# Editing a nanobody against a Thalassolituus thioesterase-like protein

The target is a fluoroacetyl-CoA-specific thioesterase-like domain-containing protein from Thalassolituus.

Target sequence: MQIGDRYELEVDITAAYTAQGLCTTIEERFPEVLATAKMIALMELAASRLMTPLLAAGELSVGVHVNVTHIAPTPVGASVKVSAEYLGKPADFYEFEVRLEDAAGIAGAGTHGRAIVAEERLLQGAERRR

Starting nanobody, numbered sequentially along the chain: QVQLVESGGGLVRPGGSLRLSCAASGSDFSIYSYGWYRQAPGKQRELVARITPNGVANYADSVKGRFTISRDNAKNAVYLQMNSLKPEDTAVYYCNALRMGGRLEKYWGQGTQVTVSS

The predicted pose of the binder on its target:
């Protein structure tokens, strides 16, 4: 993976991708547009896919920071393009510019950092938090 | 609002050197990551070097060992030292500023032509 390497995926926004669709309670109302949390998940997916060739057996990538702005609401039924561009490795993590665009232009963007971890070590660390 | 102005492009023979400069104005220089992109005719714009606010540089494999990106926070300037130039380095070179943290801010310069030819 070199700086400037880019991955893009195209996704249709369904009702499951709204804050209402992600909510487990029936008492709150949220708008029927792409949830910020799902936008972030799609951005993480794009960056993760760009990293796939770097992973050895037993390794995964994990998010270490997200710094994004959700600029515009994208309605259910619309199509989006979600992309990641590798910016370099400023520390013990890989830095990405992430974007989400719909038919009207950019609807979300920012930066995202990911690290490579050994899955077994990660899960052992998670167990210690019990 | 940041404005970026590139300079230092020109014609050079293979094996030669050029130093590109990017003067930044209009906002706090220290909060931006800066990159040099290049675009050859008929090709997509590609990132060749990027430097973080705290001075960590990263390079595309095609330019590693030949190009050096640097920043001078006192002069609000970014530089690209290009050594051992090859014909395939011929392109328009663009300075780019990307805000690290906070809301997304991304700015482009107008570009400077680099031509490597016998």
């Amino acid at each position: 993976m070199q700086i400037g390497d880019r991955y893009e995926l195209e996704v249709d926004i369904t009702a499951a991708y709204t804050a209402q669709g992600l909510c487990t309670t029936i008492e709150e109302r949220f708008p029927e547009v792409l949830a910020t949390a799902k936008m972030i998940a799609l951005m993480e997916l794009a960056a993760s896919r760009l990293m796939t060739p770097l992973l050895a057996a037993g390794e995964l990538s994990v998010g270490v920071h997200v710094n994004v702005t959700h600029i515009a609401p994208t309605p259910v039924g619309a199509s989006v393009k979600v992309s990641a561009e590798y910016l370099g490795k400023p520390a013990d993590f890989y830095e990405f510019e992430v974007r989400l665009e719909d038919a009207a232009g950019i609807a979300g963007a920012g930066t995202h950092g990911r690290a490579i971890v050994a899955e077994e070590r990660l899960l052992q660390g998670a167990e210690r938090r019990r | 609002q940041v404005q970026l102005v590139e300079s230092g492009g020109g014609l050079v023979r293979p094996g030669g050197s050029l130093r590109l400069s990017c003067a930044a104005s209009g906002s706090d220089f220290s909060i931006y990551s800066y990159g040099w992109y290049r675009q050859a005719p008929g090709k997509q714009r590609e990132l060749v070097a990027r430097i973080t606010p705290n001075g960590v540089a990263n390079y595309a494999d095609s330019v590693k060992g030949r190009f050096t990106i640097s920043r001078d926070n006192a002069k609000n300037a970014v530089y690209l030292q290009m050594n051992s130039l090859k014909p395939e380095d011929t392109a328009v070179y663009y300075c780019n500023a990307l805000r690290m943290g906070g809301r997304l801010e991304k700015y482009w310069g107008q570009g400077t032509q680099v031509t490597v030819s016998s």

Every structure and binding outcome here comes from computation, and nothing has been measured.

## Trial 1: threonine 52 to lysine

Changing threonine 52 to lysine in CDR2 is predicted to destabilize the complex. In the starting design, our first reference, Thr52 rests against the target's Pro90. With lysine, the nanobody cannot be placed reliably on the target. A long, charged side chain may be hard to accommodate beside the nonpolar proline ring.

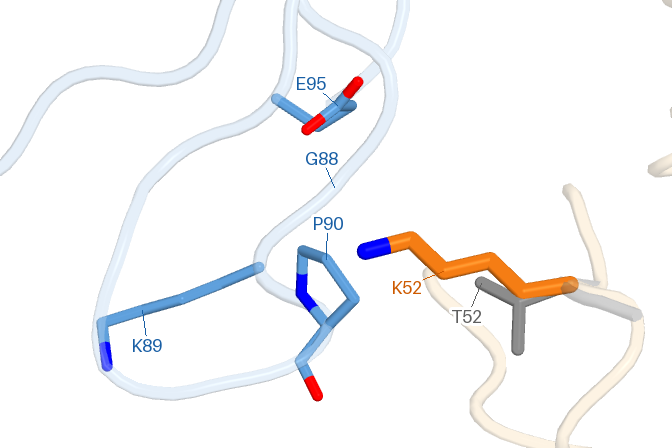
Threonine 52 to lysine, overlaid on the earlier design's pose near target Gly88, Lys89, Pro90 and Glu95, with the old side chain gray, the new one orange and target residues blue. Each close-up shows one of several predicted models, with close polar atoms joined by dashes; a bond that most other predictions lack is treated as absent in the text.

## Trial 2: threonine 52 to alanine

With threonine 52 changed to alanine, the nanobody is predicted to bind far better. Ala52 only grazes the target's Pro90, but nearby binder Asn54 gains a hydrogen bond to that proline's backbone. The smaller side chain may let CDR2 settle where this bond can form. This design becomes the reference.

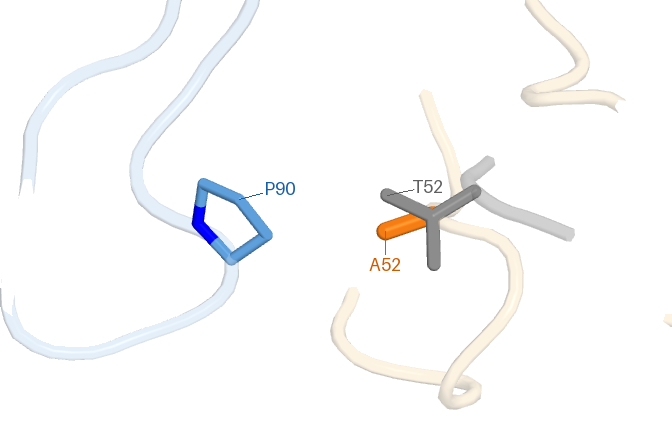
Threonine 52 to alanine, beside target Pro90.

## Trial 3: valine 56 to tryptophan, glycine 102 to asparagine

Together, valine 56 to tryptophan in CDR2 and glycine 102 to asparagine in CDR3 are predicted to be strongly deleterious. In the reference, Val56 lies against target Pro90, and the backbone of Gly102 hydrogen-bonds to target Asn67. The variant has no dependable pose. Both edits add bulk at a contact, and either could be responsible.

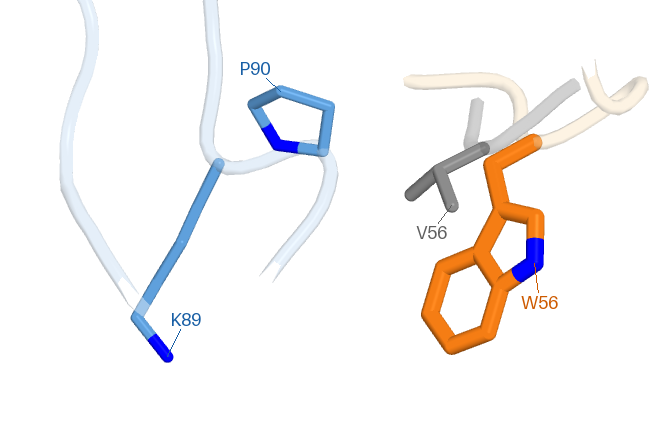
Valine 56 to tryptophan, with target Lys89 and Pro90.

## Trial 4: methionine 100 to leucine

Methionine 100 to leucine, in CDR3, is predicted to destabilize the complex greatly. Met100 nestles against the target's Glu95 and Thr111, whereas leucine hardly reaches either. Both side chains are hydrophobic, so shape probably matters: methionine is long and flexible, while leucine is shorter and branched.

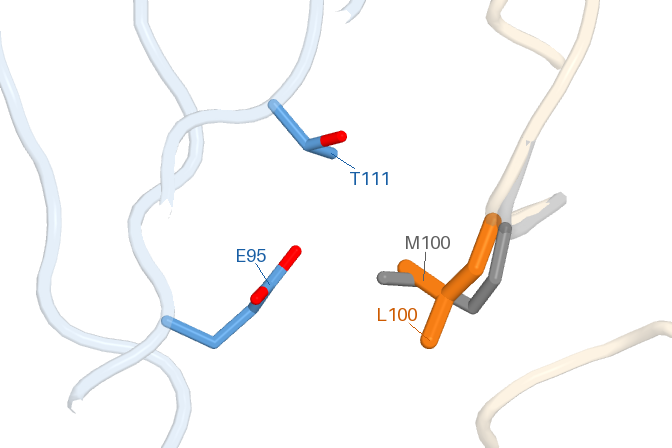
Methionine 100 to leucine, with target Glu95 and Thr111.

## Trial 5: leucine 98 to proline, glycine 102 to aspartate

The variant combining leucine 98 to proline with glycine 102 to aspartate, both in CDR3, is predicted to bind far worse. In the reference, Leu98 makes a hydrophobic contact with target Leu87 and Gly102 bonds to target Asn67, but the variant's position is uncertain. Proline restricts the backbone and aspartate adds charge near an acidic surface, though their effects cannot be separated here.

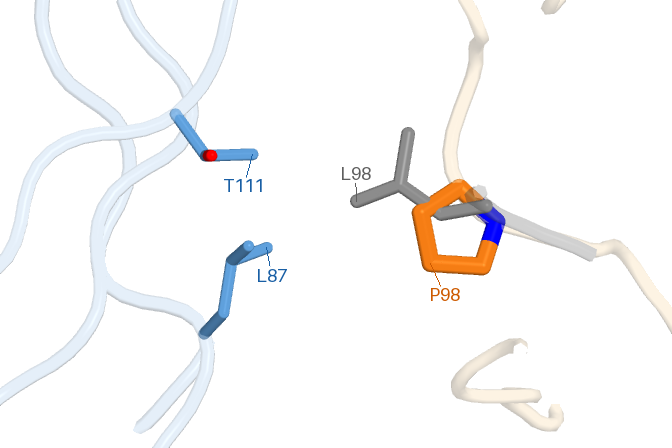
Leucine 98 to proline, overlaid on the earlier design's pose near target Leu87 and Thr111.

## Trial 6: glycine 102 to serine

Glycine 102 to serine, on its own, is predicted to be highly deleterious. The backbone hydrogen bond to target Asn67 disappears, leaving only a glancing contact. New contacts of binder Ala52 with target Pro90 and binder Asn58 with target Ile3 do not compensate. Glycine adopts backbone angles that other residues resist, and the loop may need this freedom. That would also fit the asparagine and aspartate variants.

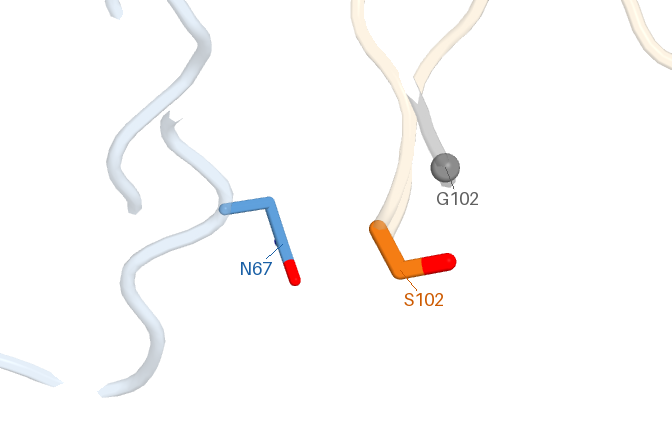
Glycine 102 to serine, beside target Asn67.

## Trial 7: asparagine 54 to aspartate

Far worse binding is predicted when asparagine 54 changes to aspartate in CDR2. Asn54 hydrogen-bonds to the backbone of target Pro90, while Asp54 merely brushes Pro90 and Ala91, although binder Ala52 gains contact with the proline. A proline backbone offers only a carbonyl oxygen, so its partner must be a donor. Asparagine's amide can donate and aspartate's carboxylate cannot, which likely explains the loss.

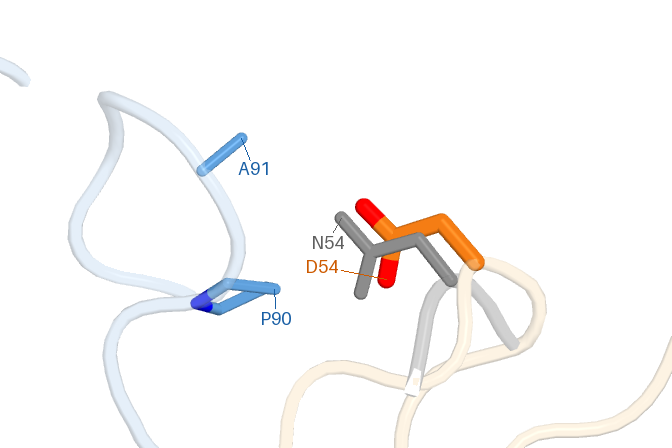
Asparagine 54 to aspartate, with target Pro90 and Ala91.

## Trial 8: lysine 106 to glycine

Changing lysine 106 to glycine in CDR3 is predicted to destabilize the complex severely. Lys106 lies along target Glu97 and forms a salt bridge with it, despite the like charge of target Arg99 nearby. With glycine, no convincing pose emerges. The salt bridge and side-chain contact seem to outweigh any repulsion, though glycine might also loosen the loop.

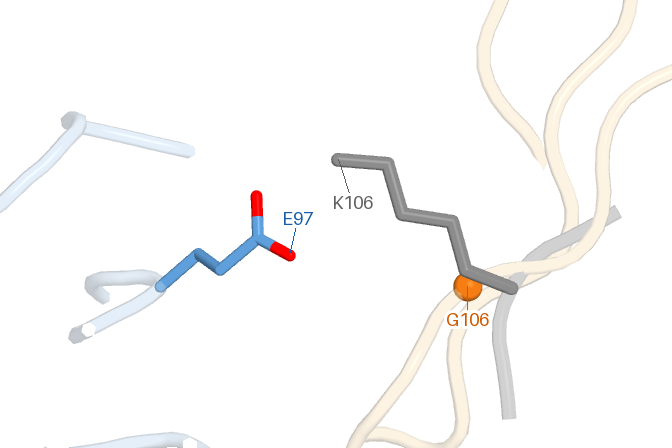
Lysine 106 to glycine, beside target Glu97.

## Trial 9: methionine 100 to arginine

Methionine 100 to arginine is predicted to be strongly deleterious. Methionine's contacts with target Glu95 and Thr111 give way to an uncertain pose. A positive charge might look well suited to Glu95, but a nearby glutamate does not guarantee a salt bridge. Taken with leucine, this suggests that the site prefers a slender, flexible, uncharged side chain.

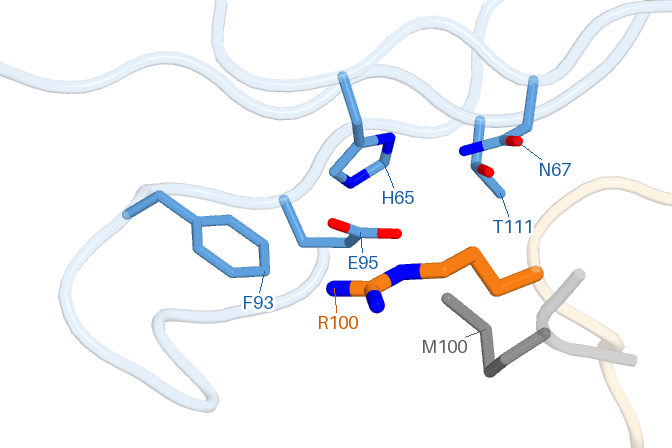
Methionine 100 to arginine, with target His65, Asn67, Phe93, Glu95 and Thr111.

## Trial 10: leucine 98 to phenylalanine

The nanobody is predicted to bind much worse with leucine 98 changed to phenylalanine. Leu98 meets target Leu87 in the reference, whereas the variant cannot be positioned with confidence. Phenylalanine is also hydrophobic, so its larger, rigid ring may simply not fit.

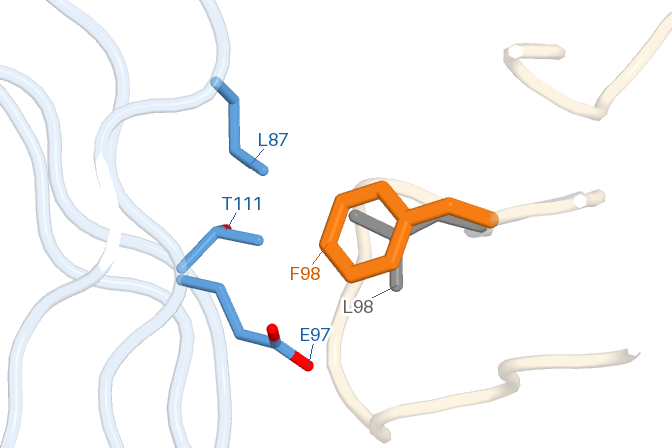
Leucine 98 to phenylalanine, with target Leu87, Glu97 and Thr111.

## Trial 11: leucine 98 to asparagine

For leucine 98 to asparagine, the prediction is a large destabilization of the complex. Again, the contact with target Leu87 is replaced by an unreliable pose. Asparagine roughly shares leucine's shape, but its polar amide is a poor partner for a hydrocarbon. The variants at this position suggest that both shape and hydrophobicity count.

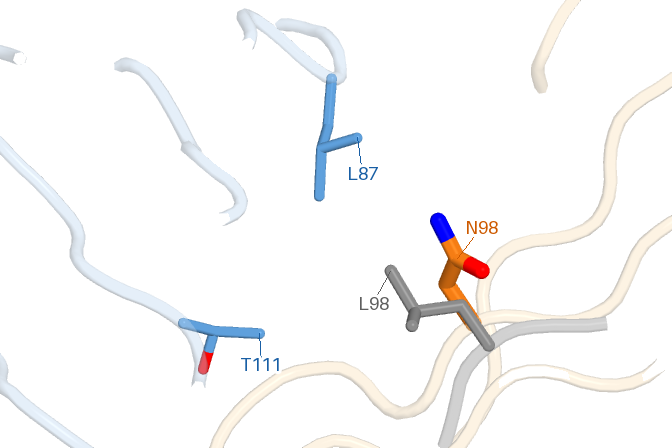
Leucine 98 to asparagine, with target Leu87 and Thr111.

## Trial 12: glycine 101 to arginine, leucine 104 to phenylalanine

Glycine 101 to arginine and leucine 104 to phenylalanine, both in CDR3, are together predicted to be beneficial. Arg101, like the glycine before it, only skims target Asn67. Leu104 covers target Ala109 and Gly110, and Phe104 extends that contact to Glu97 and Thr111. Such small target residues plausibly leave room for a flat ring. The contacts point toward phenylalanine, but neither edit is tested alone, and both pass into the new reference.

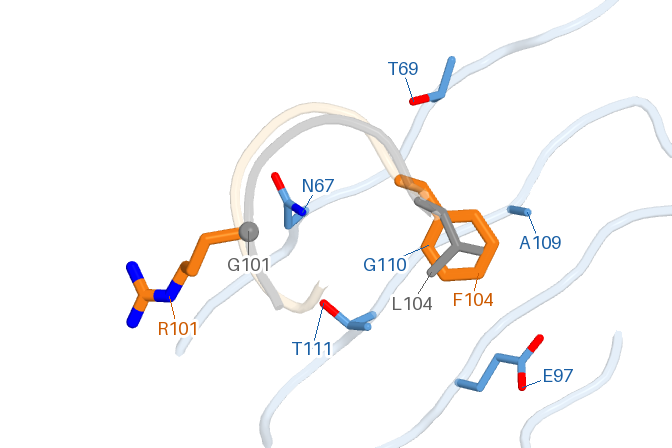
Leucine 104 to phenylalanine and glycine 101 to arginine, with target Asn67, Thr69, Glu97, Ala109, Gly110 and Thr111.

## Trial 13: tyrosine 34 to phenylalanine

Tyrosine 34 to phenylalanine, in CDR1, is predicted to stabilize the complex. Neither residue makes lasting contact with the target, and binder Asp61 loses its packing against target Gln2, so the contacts do not explain the gain. Removing the hydroxyl might act within the nanobody itself. The reference now includes Phe34.

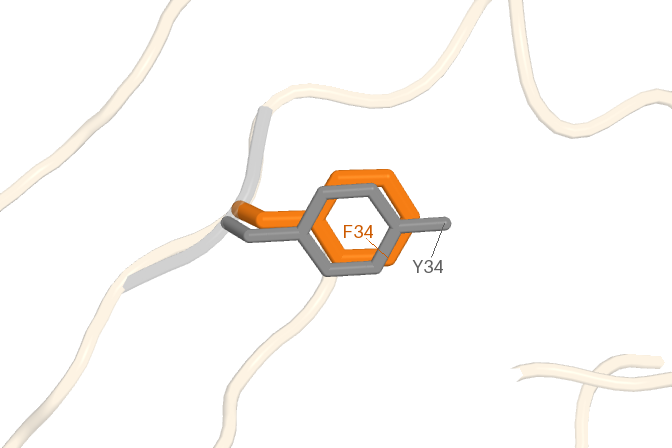
Tyrosine 34 to phenylalanine, with no target residue close enough to be drawn.

## Trial 14: asparagine 58 to proline

With asparagine 58 changed to proline in CDR2, the design is predicted to bind far worse. Asn58 sits against target Gly88 and hydrogen-bonds to the backbone of target Lys89. Proline still touches Gly88 and adds target Ile3, while binder Ala52 gains contact with target Pro90, but the hydrogen bond is gone. That loss, perhaps with backbone strain, probably outweighs the added contact.

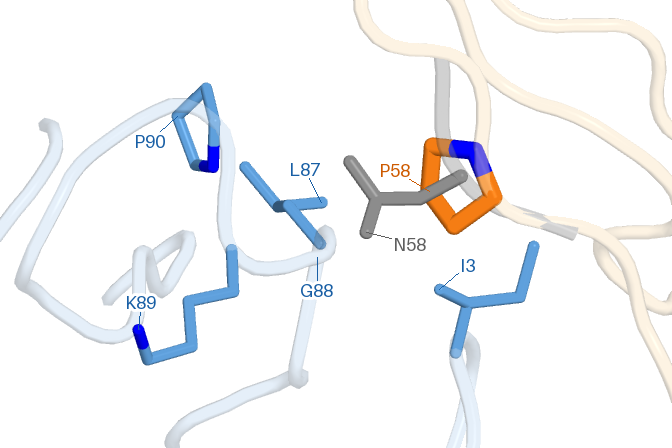
Asparagine 58 to proline, with target Ile3, Leu87, Gly88, Lys89 and Pro90.

## Trial 15: valine 56 to isoleucine, phenylalanine 104 to tryptophan

Pairing valine 56 to isoleucine with phenylalanine 104 to tryptophan is predicted to be deleterious. Ile56 touches target Pro90 as valine does. Trp104 keeps phenylalanine's backbone hydrogen bond to target Thr69 and its contact with Ala109 and Gly110. It also reaches target Ile71 and Ile106 and hydrogen-bonds to Glu97, but no longer lies against Glu97 or Thr111.

Elsewhere, binder Leu98 gains contact with target Glu97, and binder Asp61 with target Gln2. The larger ring may sit less well, but the contacts give no clear explanation, and isoleucine could also be responsible.

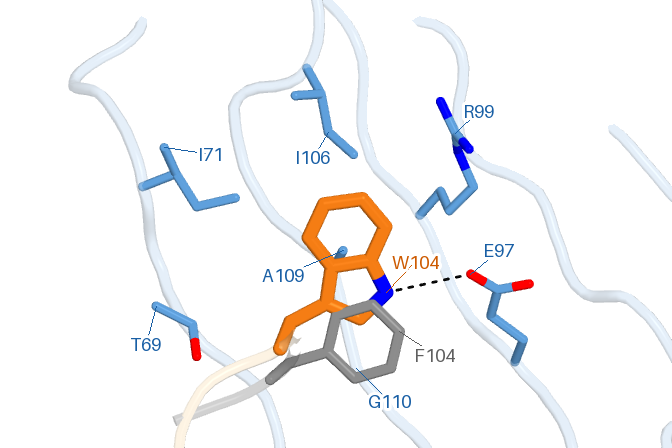
Phenylalanine 104 to tryptophan, with target Thr69, Ile71, Glu97, Arg99, Ile106, Ala109 and Gly110.

## Trial 16: asparagine 58 to histidine

Asparagine 58 to histidine is predicted to destabilize the complex. His58 keeps the contact with target Gly88 and the hydrogen bond to the Lys89 backbone, and also presses against Ile3, Lys89 and Pro90. Binder Ala52 and Asp61 gain contact with target Pro90 and Gln2, respectively. These additions do not account for the decline, though the ring may crowd the site. The retained bond could be why histidine's predicted penalty is milder than proline's.

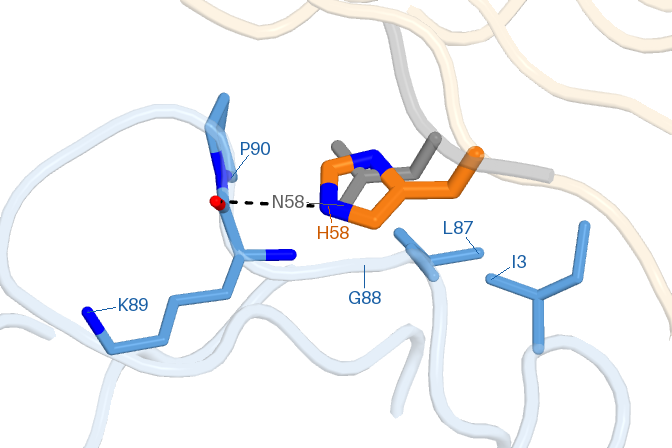
Asparagine 58 to histidine, with target Ile3, Leu87, Gly88, Lys89 and Pro90.

## The best design and what the target favors

The best design is the reference from trial 13, which is predicted to bind far better than the start and has a confidently modelled interface. It carries tyrosine 34 to phenylalanine, threonine 52 to alanine, glycine 101 to arginine and leucine 104 to phenylalanine.

Final sequence: QVQLVESGGGLVRPGGSLRLSCAASGSDFSIYSFGWYRQAPGKQRELVARIAPNGVANYADSVKGRFTISRDNAKNAVYLQMNSLKPEDTAVYYCNALRMRGRFEKYWGQGTQVTVSS

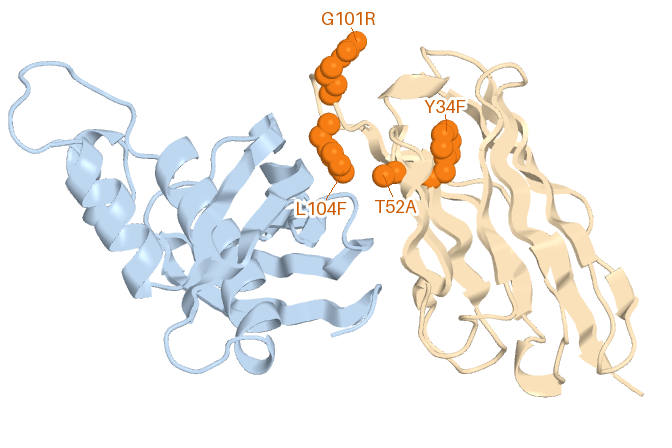
The whole final complex, with the target pale blue, the binder pale orange and side chains that differ from the start shown as orange spheres.

Along the target's loop at Lys89 and Pro90, the predictions favor compact CDR2 residues: alanine at 52, valine at 56, and asparagines at 54 and 58 that hydrogen-bond to the target backbone.

On the target's strands, they favor a closely fitted CDR3. Binder Leu98 meets Leu87, and the flexible binder Met100 lies against Glu95 and Thr111. The backbones of binder Met100 and Gly102 bond to Asn67. Binder Phe104, introduced with Arg101, covers the patch around Ala109 and Gly110, and binder Lys106 pairs with Glu97.

Phenylalanine is favored at binder position 34, without any steady target contact. The framework also contributes, though its contacts are not tested by edits: Tyr37 bonds to target Glu85, Leu47 touches target Ile3 and Gly4, and the Asp61 backbone bonds to target Gln2. Likewise untested, Arg50 in CDR2 rests on target Leu87.

The predictions disfavor lysine at binder position 52, losing the donor at 54, proline or histidine at 58, an aromatic or polar residue at 98, leucine or arginine at 100, even a small side chain at 102, and removing the lysine side chain at 106. Extra contact alone is a poor guide, especially when it comes at the cost of a hydrogen bond involving the backbone.